Scientist: The target is the bacterial UPF0125 protein YPO1103/y3077/YP_1053: MPDIRVEVVYALSERQYLRTVSLVVGSTVEDAIKASGLLELRPDIDLEKNKVGIYSRPVKLGDKLNDGDRVEIYRPLIADPKELRRQRAEQAKK

The starting binder is: SDIEDFYSILQTAIFIYSVAAQKFEKGELTEQDLKHLSGHLEYLWNFYEKKVGPEGNEVSKELKEMLKDLIKKYKKLKKEFEKRKKQ

Where do they meet?

Colleague: Binder helix 1 lies across the target's strands and the loop around Leu77. Helix 2 meets the loop carrying Tyr55, and helix 3 faces the target helix bearing Leu84, Arg85 and Arg88. These structures and all binding outcomes are computed, never measured. Each trial is compared with the baseline, the best design so far.

Scientist: Binder Phe15 packs against target Val9, Ala11, Gln16 and Leu18. Any binding penalty from F15R?

Colleague: Yes, a large predicted penalty. No reliable pose emerges. This mostly nonpolar patch probably suits an aromatic ring much better than a charge.

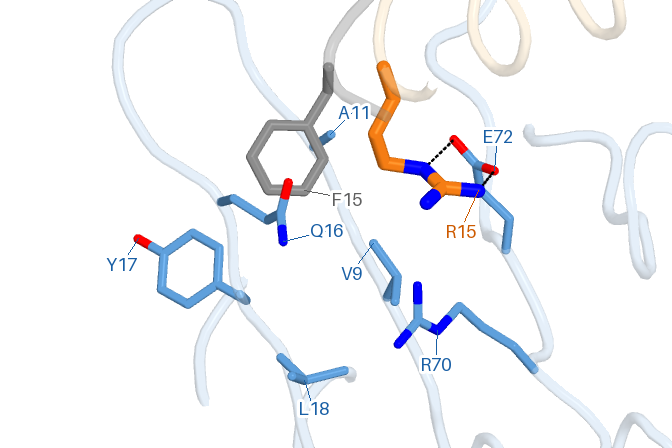
F15R near target Val9, Ala11, Gln16 and Leu18, with the old side chain gray, the new one orange and target residues blue. Throughout, dashed lines are the polar contacts of just the one model drawn; only those that persist from model to model count as bonds in the text.

Scientist: Binder Tyr43 rests on target Ser56 and Pro58. Is Y43F worth it?

Colleague: Not for binding; little change is expected, so the baseline stays. Phenylalanine keeps the same contacts, suggesting the hydroxyl is dispensable.

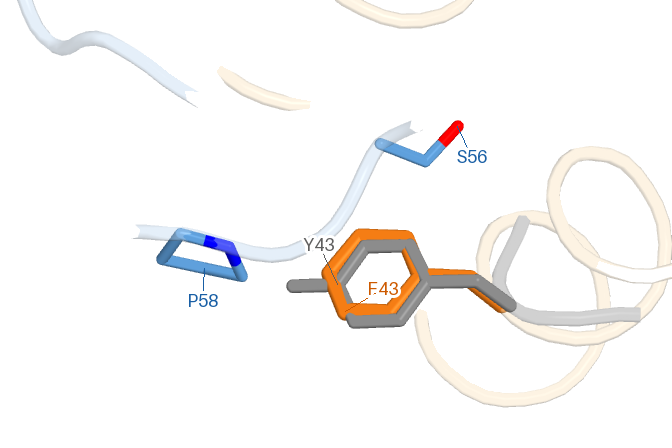
Y43F beside target Ser56 and Pro58.

Scientist: Binder Thr12 touches target Glu72 and Tyr74. Is T12N+Y43F, which also changes the ring on Pro58, better, worse or the same?

Colleague: Far worse, in the prediction, with no dependable pose. Since Y43F alone is neutral, T12N is the likely cause. Asparagine lacks threonine's branched shape and methyl group, which may be needed against that tyrosine.

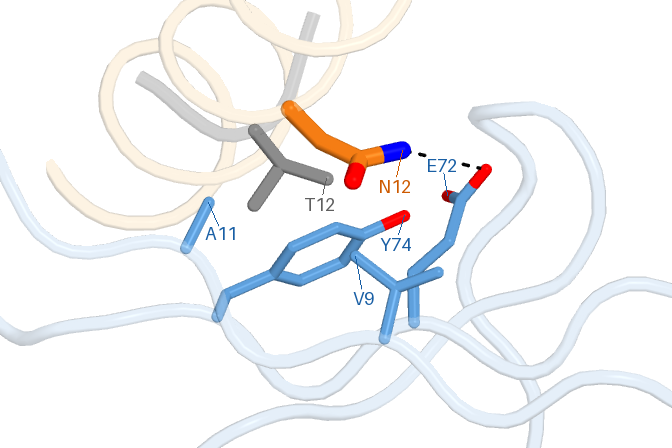
T12N near target Val9, Ala11, Glu72 and Tyr74.

Scientist: In helix 3, binder Val59 contacts target Ala79 and Pro81. What would you expect from V59E?

Colleague: Probably stronger binding, and it becomes the baseline. Glutamate touches the same residues, so the contacts don't explain the gain. An extra negative charge may suit this arginine-rich stretch of the target.

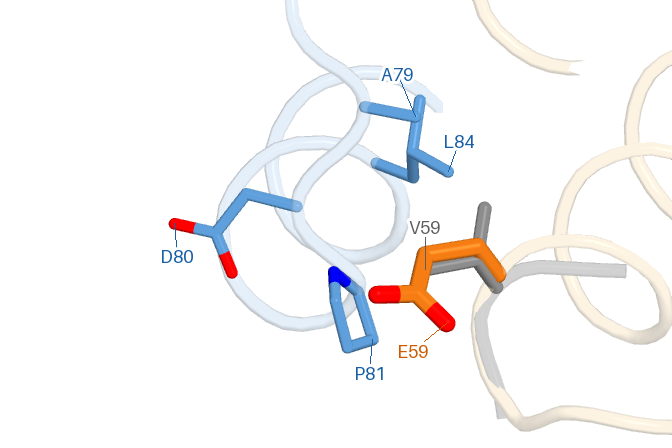
V59E near target Ala79, Asp80, Pro81 and Leu84.

Scientist: Binder His36 packs against and hydrogen-bonds to target Tyr55, while binder Tyr43 now lies along target Ser56, Arg57 and Pro58. Any penalty from H36N+Y43F?

Colleague: Yes, a heavy one is predicted, and the pose becomes uncertain. Y43F is tolerated in the starting design, so suspicion falls on H36N. Asparagine can hydrogen-bond, but may not replace the histidine ring's fit.

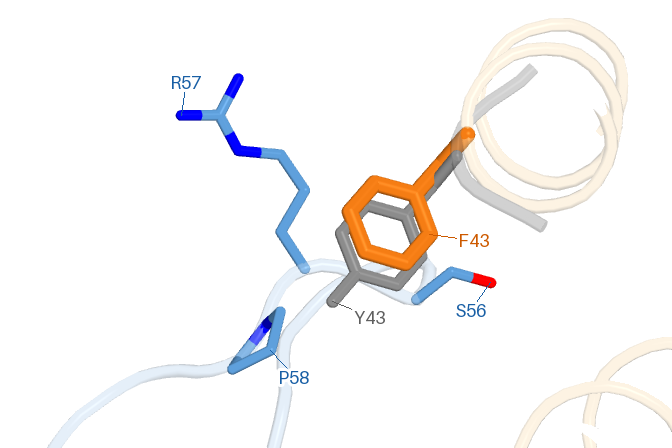
Y43F beside target Ser56, Arg57 and Pro58.

Scientist: Is F15R+H36N worth it? It changes the binder's contacts with both the target's Val9 patch and Tyr55.

Colleague: Probably not; predicted binding falls sharply, with no trustworthy pose. F15R alone does that to the starting design, so this says little about H36N.

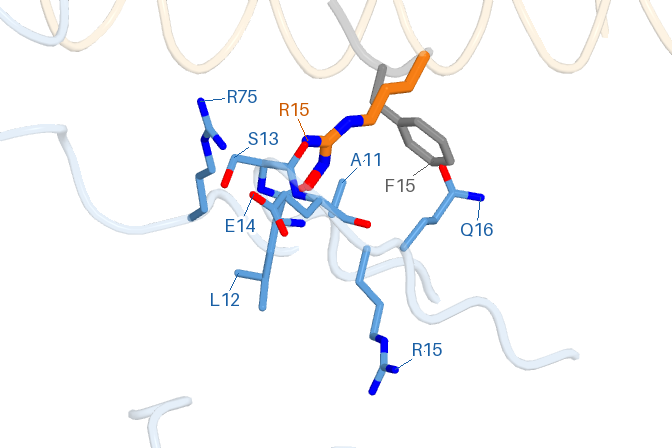
F15R with target Ala11 through Gln16 and Arg75.

Scientist: Binder Ile9 packs against target Ser56 and Tyr74, and binder His36 against Tyr55. How does I9L+H36W compare with the baseline?

Colleague: It is predicted to be much worse, without a convincing pose. Leucine branches differently and tryptophan is much bulkier, so either could spoil a close fit. Their effects can't be separated.

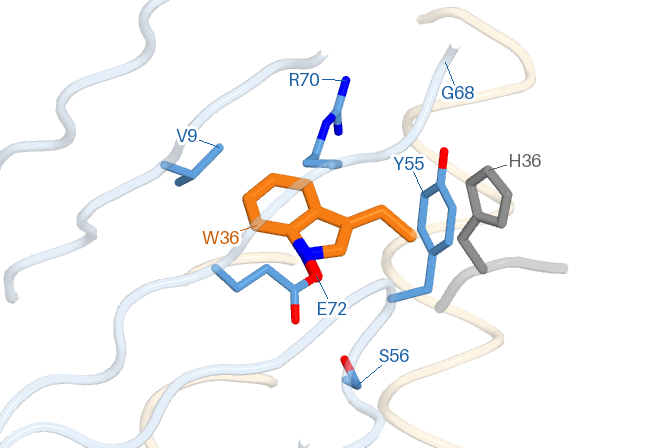
H36W near target Tyr55, Ser56, Arg70 and Glu72.

Scientist: Binder His40 packs against target Tyr55 and Ser56 and hydrogen-bonds to Ser56 and Glu72. What should H40Q+Y43F, which also alters the ring along Ser56 to Pro58, do to binding?

Colleague: Probably strengthen it greatly. Both mutations join V59E in the baseline. Binder Gln40 still bonds to Ser56 and Glu72 and adds target Arg70, while Phe43 keeps tyrosine's contacts. Binder Glu4 also gains packing against target Pro76 and a backbone hydrogen bond with Leu77.

Glutamine's flexible amide can donate and accept hydrogen bonds at once, which may suit this mixed polar cluster. It is the likelier contributor, though H40Q is never tested alone.

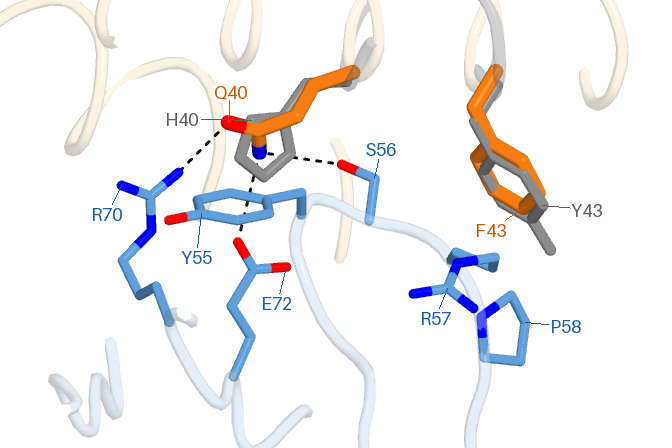
H40Q+Y43F with target Tyr55 through Pro58, Arg70 and Glu72.

Scientist: Binder Glu65 forms a salt bridge with target Arg88. Any penalty from E65R?

Colleague: Yes, a predicted penalty. The new arginine makes no lasting target contact, binder Glu4 loses its added contacts, and binder Gln11 loses its bond to target Gln87. Reversing the charge probably replaces attraction to Arg88 with repulsion.

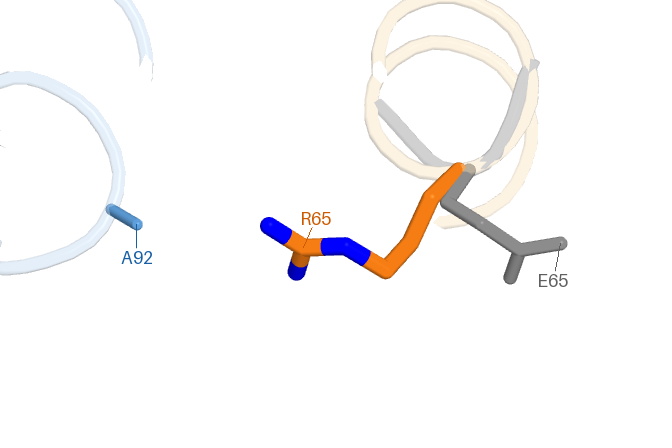
E65R near target Ala92, with the old binder laid onto the new pose.

Scientist: Binder Val19 touches target Leu18, while binder Ala20 has no regular target contact. Is V19F+A20D worth it?

Colleague: Probably not; binding is predicted to fall. Phe19 still touches Leu18, and Asp20 finds no partner. Binder Ser8 gains a bond to target Leu77's backbone, but Gln40 loses its bond to Arg70 and Glu4 its added contacts. The binder may shift slightly, though neither mutation can be singled out.

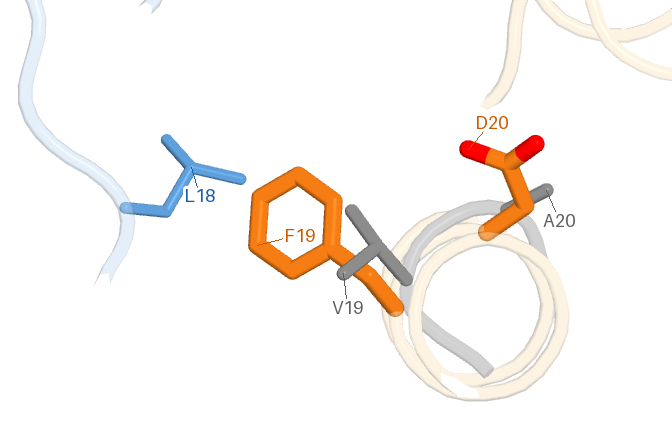
V19F+A20D beside target Leu18.

Scientist: On this baseline, binder Phe15 still covers target Val9, Ala11, Gln16 and Leu18. Is F15R better, worse or the same here?

Colleague: Far worse, by prediction, again without a reliable pose. The gains elsewhere apparently cannot offset putting a charge on that patch.

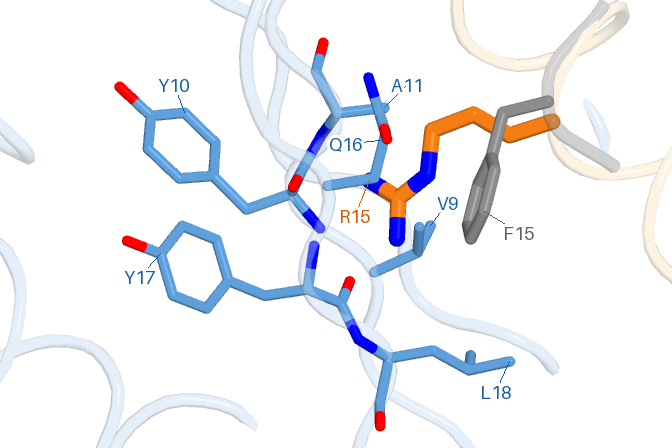
F15R near target Val9, Ala11, Gln16 and Leu18, with the variant laid onto the earlier design's pose.

Scientist: Binder Tyr7 packs against target Leu77, Ile78, Ala79 and Leu84 and hydrogen-bonds to Gln87. What would you expect from Y7Q+F15R, which also replaces the ring on the Val9 patch?

Colleague: Probably much weaker binding, and no pose is credible. F15R is enough for that, so any effect of Y7Q is hidden.

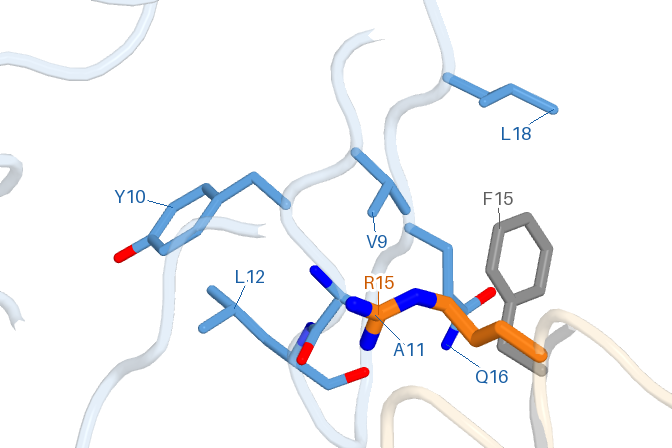
F15R near target Val9 through Leu12, Gln16 and Leu18, with the variant laid onto the earlier design's pose.

Scientist: Binder Gln11 touches target Leu77 and bonds to Gln87; binder Val19 touches Leu18. Any penalty from Q11M+V19F?

Colleague: None predicted, and no bonus either, so the baseline stays. Both new side chains keep the packing, and binder Glu59 reaches target Leu84. Hydrogen bonds from binder positions 7 and 11 to Gln87 disappear, as do Glu4's added contacts. Those may be dispensable, or nonpolar packing may compensate.

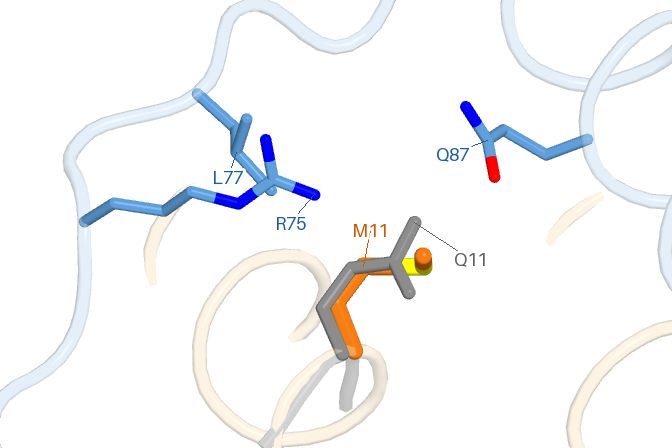
Q11M near target Arg75, Leu77 and Gln87.

Scientist: Binder Ile16 packs against target Arg70. Is I16D worth it?

Colleague: Probably not; a steep drop in binding is predicted, with no dependable pose. Aspartate could in principle pair with arginine, but this position seems to need nonpolar packing. Aspartate is also a poor helix former.

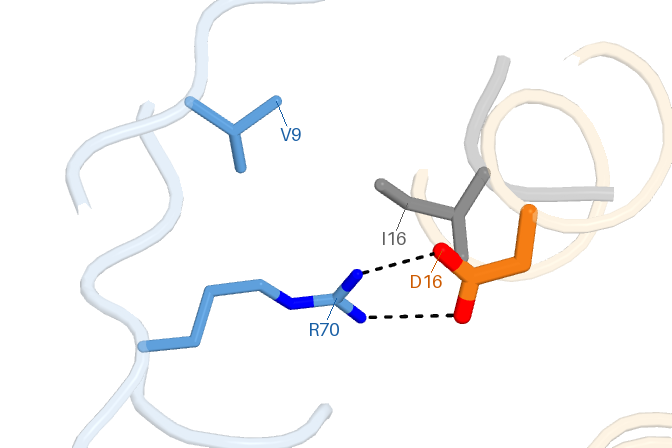
I16D near target Val9 and Arg70.

Scientist: With binder Ile16 against target Arg70 again, is I16W better, worse or the same?

Colleague: Far worse in the prediction. Tryptophan touches target Glu7, Val9, Leu18 and Arg70 and hydrogen-bonds to Glu72. Binder Asp33 pairs with Arg70, but binder Lys23 brings a like charge close to it, Val19 leaves Leu18, and Glu4 loses its added contacts. The bulky ring probably displaces its neighbors. Taken with I16D, this suggests a need for a nonpolar side chain of moderate size.

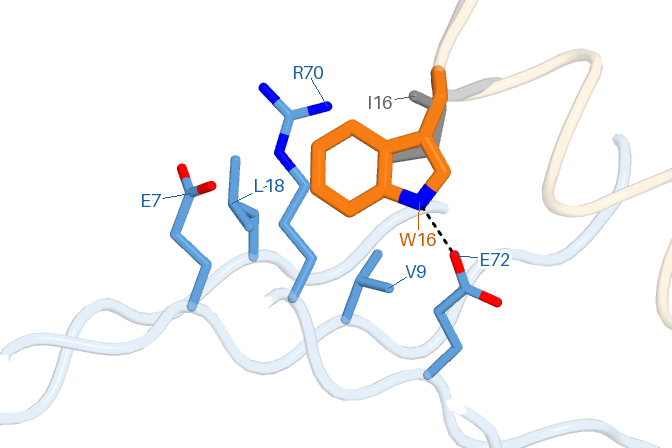
I16W among target Glu7, Val9, Leu18, Arg70 and Glu72.

Scientist: Binder Tyr7 spans target Leu77 to Ala79, Leu84 and Gln87, and binder Val19 touches Leu18. What should Y7Q+V19F do to binding?

Colleague: Probably weaken it. Gln7 still touches Leu77 and Leu84 and bonds to Ala79's backbone, but loses Ile78 and Gln87. Phe19 keeps Leu18, while binder Phe15 loses it. Because V19F is tolerated alongside Q11M, losing tyrosine's broad ring is the likelier cause, though that isn't isolated.

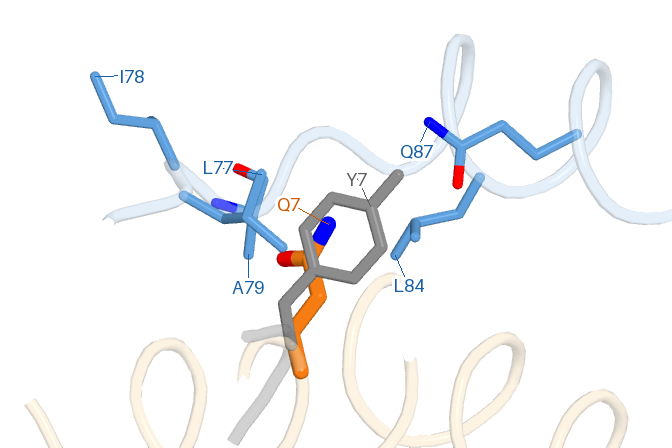
Y7Q near target Leu77, Ile78, Ala79, Leu84 and Gln87.

Scientist: Which design comes out best overall?

Colleague: The one carrying H40Q+Y43F+V59E, with a confidently modelled interface and predicted binding far better than the start's: SDIEDFYSILQTAIFIYSVAAQKFEKGELTEQDLKHLSGQLEFLWNFYEKKVGPEGNEESKELKEMLKDLIKKYKKLKKEFEKRKKQ

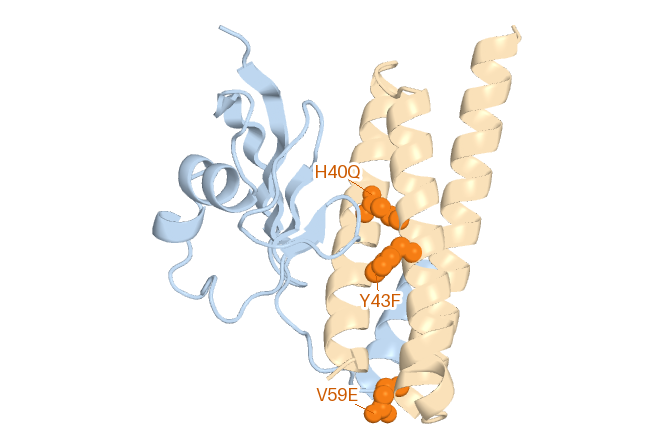
The final complex, with the target pale blue, the binder pale orange and side chains that differ from the start as orange spheres.

Scientist: So what does this target want from a binder?

Colleague: In helix 1, the predictions favor aromatic Phe15 on the target's Val9 patch and a moderately sized nonpolar Ile16 against Arg70. They probably also favor Thr12 against Tyr74 and Tyr7 between Leu77 and Leu84. Binder positions 11 and 19 look more forgiving.

In helix 2, they favor keeping His36 on target Tyr55, though it only ever changes alongside other mutations. They also favor Gln40 bonding to Ser56, Arg70 and Glu72, paired with Phe43 on Pro58. In helix 3, they favor Glu59 and acidic partners for target Arg85 and Arg88, including Glu65.

They argue against arginine at binder positions 15 or 65, and against aspartate or tryptophan at 16. Extra contacts are no guide to predicted binding when a side chain disturbs the fit around it.